# Side-chain replacements in a nanobody directed at a Rhodobacterales toxin

An arginine projects from one helix of the target, a toxin from Rhodobacterales, offering a binder both a charged tip and an aliphatic stem. Aromatic and acidic residues share the surrounding surface.

Target sequence: MADPRWVIRPAARADLAAIWRYGLETWGEAQADAYADSLFALFDLLADFPEMARERSEFTPPVRIHPSGAHLVIYRLEQGCPDILRILHARQDLTAYLSE

Starting nanobody (VHH): QWQLVESGGGLVQAGGSLRLSCTASGFRLRFADIGWYRQTAGNEREWVALIDNGITITYADSVKGRFTISRDNAKNTVYLQMNSLKPEDTAVYYCTAEIWVTTDTKIRYWGQGTPVTVSS

Folding the sequences together gives this model.
């Protein structure tokens, strides 16, 4: 049994699938897959450096935010492990999404 | 249109091996919980193997040590390697995928099934 280096919440899994689908429809399969690969690579990097993004206490509960391409990866730490909460477009109103 | 297509079933002698394949179109299996179920005539579908959260692999007790689930992300395909087959493994094998479409909503897709017959 392997311990995960990071975990991903259902909402973020839905976000990732929607991002891939948009990329498939807009630029094609190769670019969509490459973009998804870059997001997964960031998750691995966050596992190596969990506190690289500062904690943002203006949100309840507080979250950490790191950019990736056109998106922001929203996470928190659970026992030192990144817990990926959402992957939102950088121009979205984070208050509307993170208040939920 | 999202689809799962199974292949690789057939007739095999007891003690033999088969590898089932399941290829997805319209979505990526790397974003789904994926697994295999089987069904004998007159019975409910029985869970066989699962890759949960892309990481955790579990098996039904009846197949542990004989069956291996694996995934090839580049081919968008999941496999079930079935070794040391027994007549009791005779069933229609179904591939399934569960995809989160919202925080609260999960959709499950099923393939059409691939029949496996293990003769004694």
């Amino acid at each position: 049994m392997a311990d995960p280096r990071w975990v991903i919440r259902p909402a973020a899994r839905a976000d990732l699938a929607a991002i891939w689908r948009y990329g498939l429809e807009t630029w094609g399969e190769a670019q969509a897959d490459a973009y998804a690969d870059s997001l997964f690579a960031l998750f691995d990097l966050l596992a190596d450096f969990p506190e690289m993004a500062r904690e943002r206490s203006e949100f309840t509960p507080p979250v950490r935010i790191h950019p990736s391409g056109a998106h922001l990866v929203i996470y928190r730490l659970e026992q030192g492990c990144p817990d990926i909460l959402r992957i939102l477009h950088a121009r979205q109103d984070l208050t509307a999404y993170l208040s939920e | 249109q999202w689809q799962l297509v199974e292949s690789g079933g057939g007739l095999v002698q007891a003690g033999g091996s088969l590898r089932l394949s399941c290829t997805a179109s319209g979505f990526r299996l790397r974003f789904a919980d994926i697994g295999w179920y089987r069904q004998t005539a007159g019975n409910e579908r029985e869970w066989v193997a699962l890759i949960d959260n892309g990481i955790t692999i579990t098996y039904a007790d009846s197949v542990k040590g004989r069956f291996t689930i694996s995934r090839d992300n580049a081919k968008n395909t999941v496999y079930l390697q079935m070794n040391s087959l027994k007549p009791e493994d005779t069933a229609v094998y179904y591939c399934t995928a569960e995809i989160w479409v919202t925080t609260d909503t999960k959709i499950r897709y099923w393939g059409q099934g691939t029949p496996v017959t293990v003769s004694s």

Residues are numbered sequentially along each chain, not by an antibody scheme. All structures and effects on binding come from computation rather than experiment. Each variant is built on, and compared with, the best design so far, called the template.

(1) R30V ranks lower than the starting design. It exchanges a long cation in CDR1 for a short, branched hydrophobe, but neither design can be placed reliably on the toxin, so contacts cannot explain the difference.

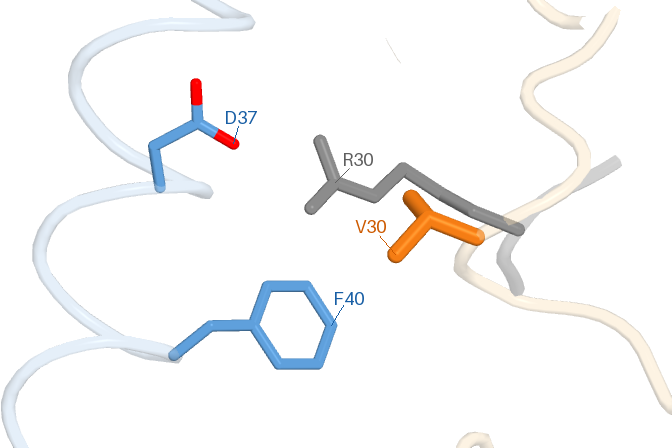
R30V is shown with the old side chain in gray, the new one in orange, and target Asp37 and Phe40 in blue. Dashes in these pictures mark polar contacts in a single prediction; the text counts only contacts that most of the models share.

(2) N53I+G54T greatly increases predicted affinity and becomes the template. The nanobody now adopts a well-defined pose, with CDR2 residue Ile53 against target Arg13 and Phe40, and its neighbor Thr54 against target Pro4 and Trp6. The added nonpolar surface plausibly anchors the loop, although the two contributions cannot be separated.

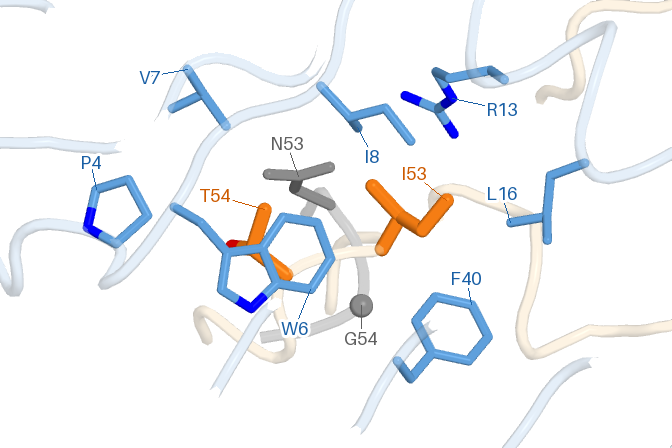
N53I+G54T is shown near target Pro4, Trp6, Arg13 and Phe40, with the old binder laid onto the new pose.

(3) D33E+T102M ranks far lower. Binder Glu33 keeps the salt bridge to target Arg13, and Met102, like the threonine, only grazes target Ala14. However, Arg13 gains a bridge to binder Asp52 while losing contact with binder Ile53 and its hydrogen bond to the binder's Phe31 backbone. The longer acid may displace the arginine.

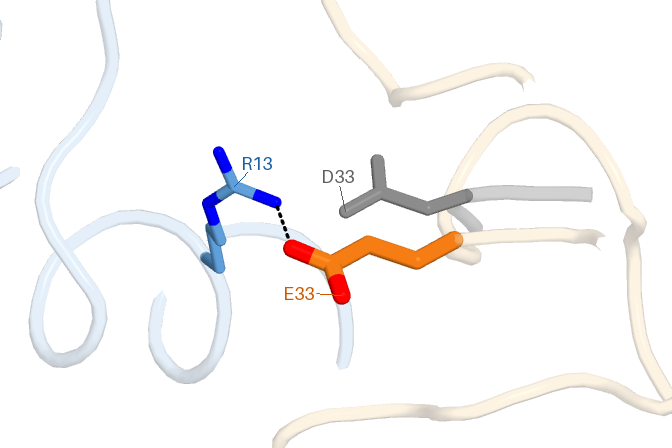
D33E is shown beside target Arg13.

(4) T56R+W100Y+T103A is predicted to stabilize the complex, and all three replacements are carried forward. In CDR3, Tyr100 retains the tryptophan's contacts with target Pro10 and Arg13 and adds Ala14. Binder position 103 still rests on target Ala11, while position 56 still just brushes target Ala2 and Pro4. The smaller ring may fit the helix better, but its effect is not isolated.

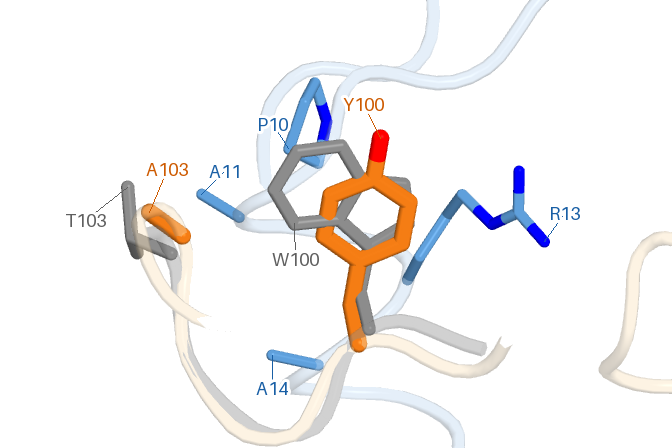
W100Y+T103A is shown with target Pro10, Ala11, Arg13 and Ala14.

(5) R28K+R30N+I53E is much less likely to bind, by the model, and yields no reliable pose. In the template, Arg28 pairs with target Glu29 and Asp33, Arg30 lies against target Phe40, and Ile53 meets target Ile8, Arg13 and Phe40. Burying a carboxylate in that last, largely nonpolar patch is probably costly, though the CDR1 replacements may contribute.

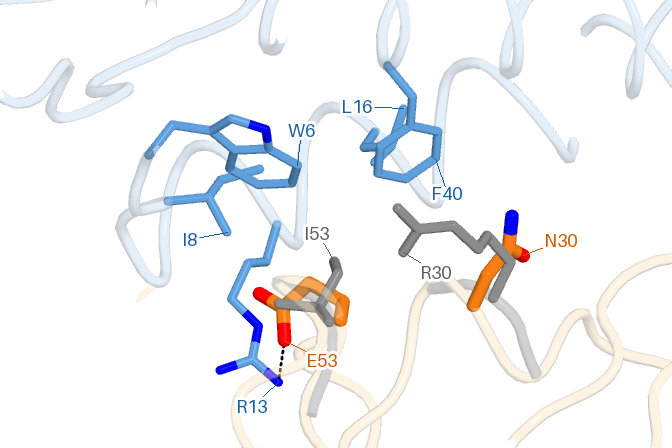
I53E+R30N is shown with target Trp6, Ile8, Arg13, Leu16 and Phe40.

(6) With F31I+A32V+T54A, predicted affinity decreases. Binder Ile31 preserves the phenylalanine's contacts with target Leu16, Trp20 and Phe40, but loses Ala36 and the backbone hydrogen bond to Arg13. Val32 gives up a marginal contact with that arginine, and Ala54 keeps target Trp6 but loses Pro4. Thinner packing in either loop could be responsible.

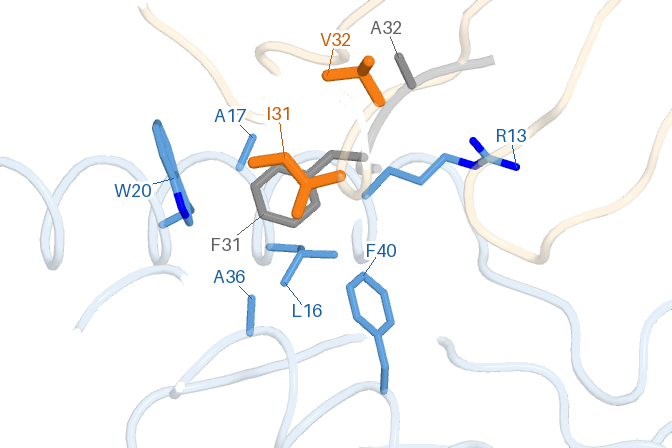
F31I+A32V is shown with target Arg13, Leu16, Trp20, Ala36 and Phe40.

(7) R28K+T54G is predicted to destabilize the complex severely. Binder Lys28 maintains both salt bridges and the contact with target Trp20. Gly54, lacking a side chain, loses target Pro4 and scarcely reaches Trp6, and the backbone hydrogen bond of binder Phe31 also disappears. The contacts implicate the glycine more than the lysine.

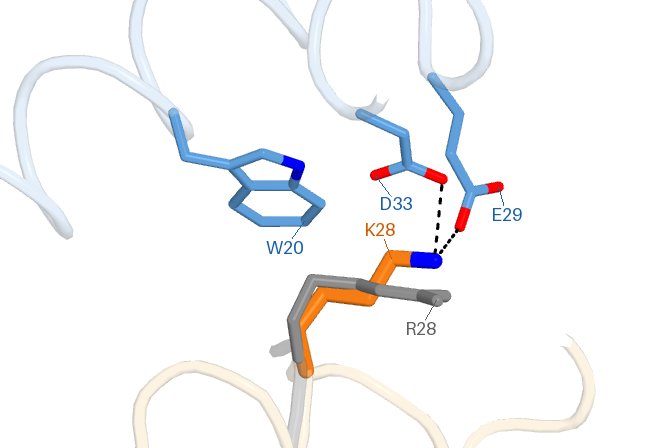
R28K is shown with target Trp20, Glu29 and Asp33.

(8) V101Y leaves the ranking essentially unchanged and is not retained. Both side chains only skim target Ala14, suggesting that this CDR3 position is too peripheral for a larger ring to help.

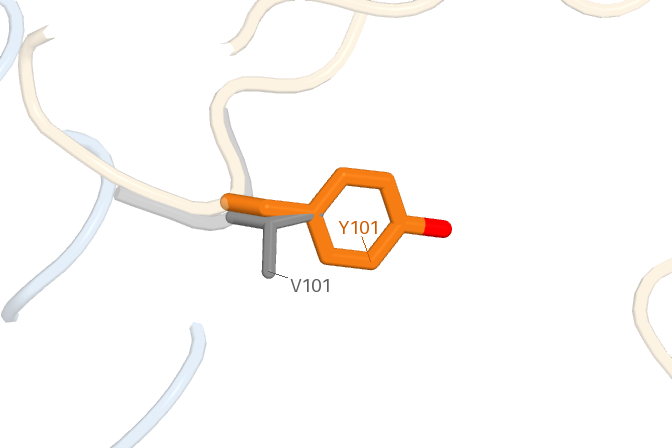
V101Y is shown with no target residue close enough to be drawn.

(9) R30S+F31I ranks about level with the template, which stays. Binder Ser30 largely withdraws from target Phe40. Ile31 contacts target Leu16, Ala17 and Phe40, giving up Trp20, Ala36 and the hydrogen bond to Arg13, while binder Arg28 shifts one salt bridge from target Glu29 to Asp37. The contacts do not explain why the losses cost so little.

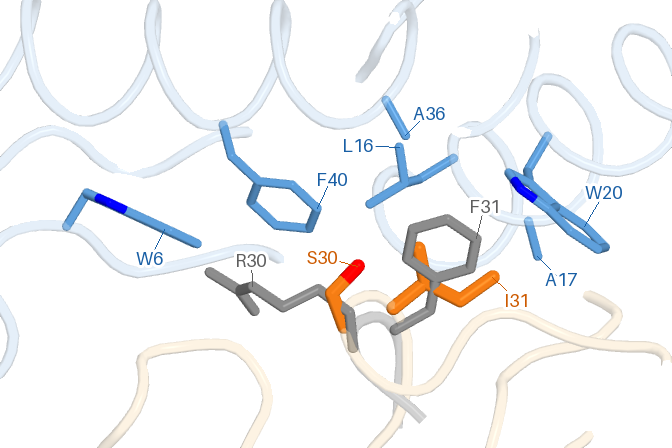
F31I+R30S is shown with target Leu16, Ala17, Trp20, Ala36 and Phe40.

(10) R30N+I53T+Y100D ranks lower. Binder Asn30 still meets target Phe40, and target Arg13 gains a hydrogen bond from Thr53 and a salt bridge from Asp100 of the nanobody. Polar groups must shed water to form such bonds, and here the return may not cover the nonpolar surface given up with isoleucine and tyrosine.

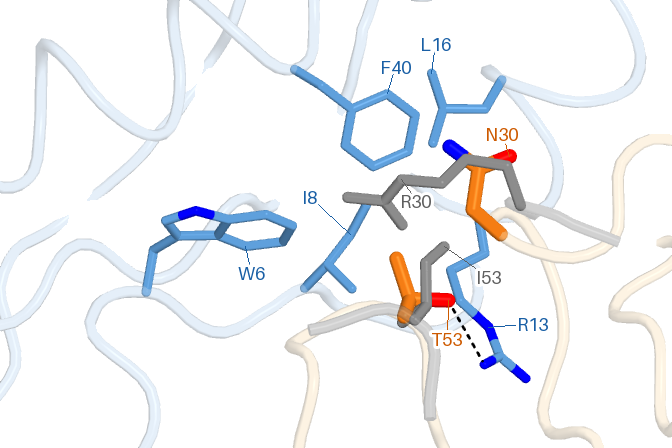
I53T+R30N is shown with target Trp6, Ile8, Arg13 and Phe40.

(11) For F31Y+A32E+D33E, predicted affinity decreases sharply. Binder Tyr31 keeps the ring's packing but not the backbone hydrogen bond. The salt bridge to target Arg13 moves from binder position 33 to Glu32, and binder Ile53 loses the arginine. As in variant 3, rearranging the acids appears to disturb the fit around this residue.

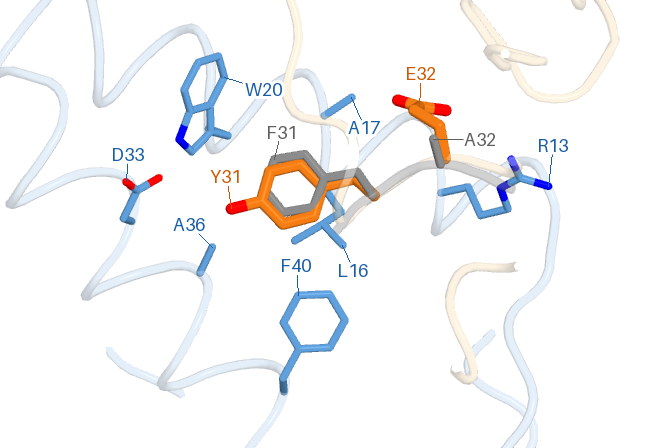
F31Y+A32E is shown with target Arg13, Leu16, Trp20, Ala36 and Phe40.

(12) The model makes F31V+Y100F less likely to bind. Binder Phe100 touches the same residues as the tyrosine, whereas Val31 holds only target Leu16 and Phe40, losing Trp20, Ala36 and the bond to Arg13. Valine may be too small for this patch, although a cost from the missing tyrosine hydroxyl cannot be excluded.

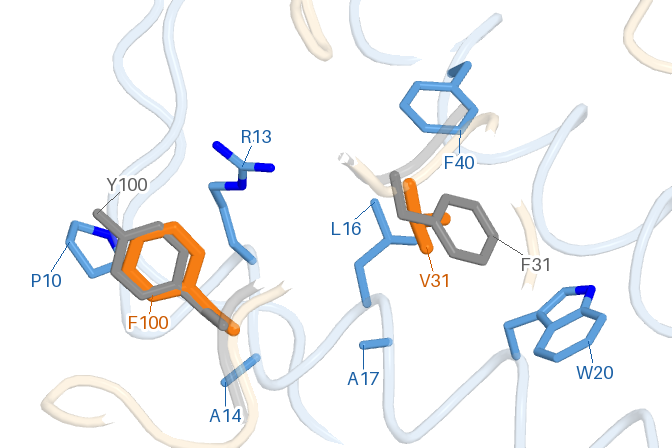
F31V+Y100F is shown with target Pro10, Arg13, Ala14, Leu16, Trp20 and Phe40.

(13) R28K+F31I+A32V has little effect on predicted affinity and is not adopted. Binder Lys28 keeps target Trp20 and the bridge to target Asp33, though not that to Glu29. Ile31 covers target Leu16, Ala17, Trp20 and Phe40 without the backbone hydrogen bond, and Val32 makes no lasting contact. Since these replacements are tolerated together, removal of binder Thr54 becomes the likelier cause of the declines in variants 6 and 7.

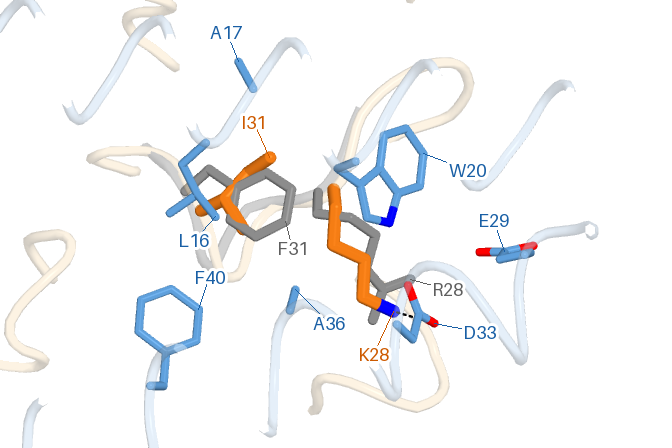
F31I+R28K is shown with target Leu16, Trp20, Glu29, Asp33 and Phe40.

(14) R28N+T54S+Y100D ranks far below the template. Binder Asn28 trades two salt bridges for a hydrogen bond to target Asp33, and Ser54, lacking threonine's methyl group, loses target Pro4. Asp100 bridges to target Arg13 but leaves Ala14, and binder Phe31 loses its hydrogen bond. Several losses probably accumulate.

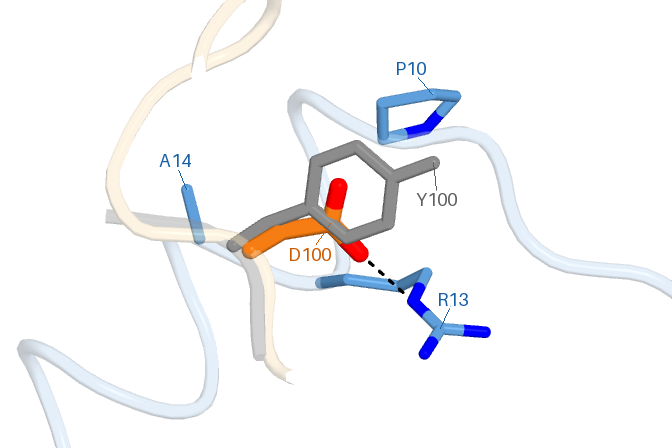
Y100D is shown with target Pro10, Arg13 and Ala14.

(15) Y100E is predicted to destabilize the complex. The glutamate touches target Pro10, Arg13 and Ala14, as the tyrosine does, but forms no salt bridge. This single replacement suggests that proline, alanine and the arginine stem suit a ring better than an acid, consistent with both variants containing Y100D.

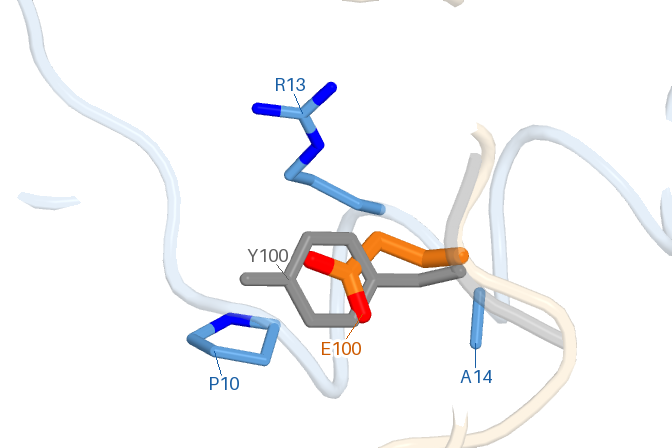
Y100E is shown with target Pro10, Arg13 and Ala14.

(16) I55R increases predicted affinity and enters the template. The isoleucine has no stable partner on the toxin, whereas the arginine reaches from CDR2 to form a salt bridge with target Asp44. Binder Arg28 also gains packing against target Glu29. The benefit probably comes from adding a charge pair at a previously unused position.

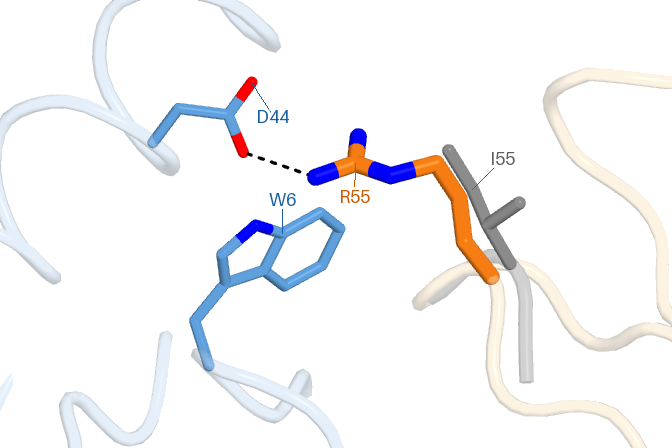
I55R is shown with target Trp6 and Asp44.

(17) R28L+D33W+R56F is far less likely to bind, according to the model. Binder Leu28 keeps target Trp20 but cannot pair with the nearby acids, and Phe56 meets target Pro4 as the arginine does. Binder Trp33 forfeits the bridge to target Arg13, which again turns from binder Phe31 and Ile53 to Asp52. Loss of the CDR1 charge pairs is a plausible cause.

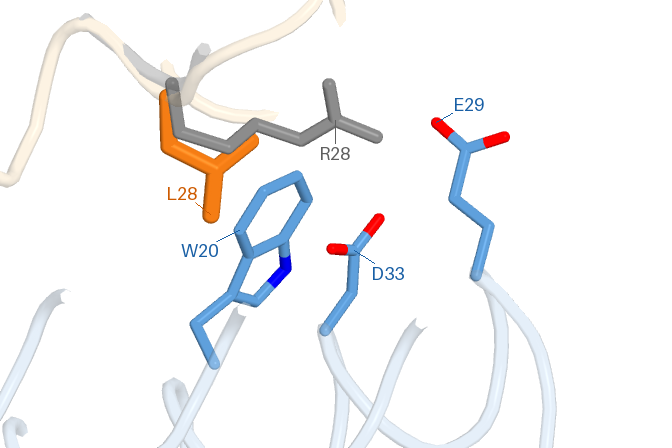
R28L is shown with target Trp20, Glu29 and Asp33.

The best design overall is variant 16, which carries N53I+G54T+I55R+T56R+W100Y+T103A. It ranks far higher than the starting nanobody, and its interface is confidently predicted.

Final sequence: QWQLVESGGGLVQAGGSLRLSCTASGFRLRFADIGWYRQTAGNEREWVALIDITRRITYADSVKGRFTISRDNAKNTVYLQMNSLKPEDTAVYYCTAEIYVTADTKIRYWGQGTPVTVSS

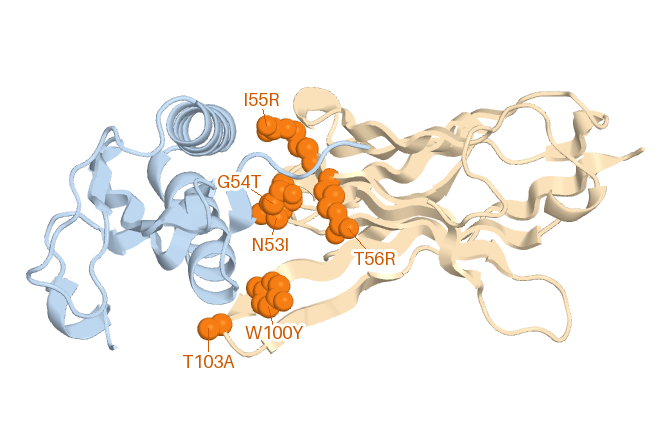
The final complex is shown with the target in pale blue, the binder in pale orange, and side chains that differ from the start as orange spheres.

The predictions favor a binder that surrounds target Arg13, with Asp33 of the nanobody pairing with its charge and Ile53 and Tyr100 packed alongside. Binder position 31 calls for a sizable hydrophobe against target Leu16, Trp20 and Phe40: phenylalanine serves, and isoleucine can be tolerated even without the backbone hydrogen bond. Threonine appears best among the residues tried at binder position 54, where it spans target Pro4 and Trp6. Around this core, positive side chains meet the toxin's acids, with arginine or lysine at position 28 facing target Glu29 and Asp33, and Arg55 reaching target Asp44.

The predictions disfavor an acid at binder position 100. On the less direct evidence of combined replacements, they also disfavor polar residues at 53, smaller ones at 54, valine at 31, loss of the charge at 28, and lengthening or removing the acid at 33. A new salt bridge is most promising where it leaves the existing packing intact.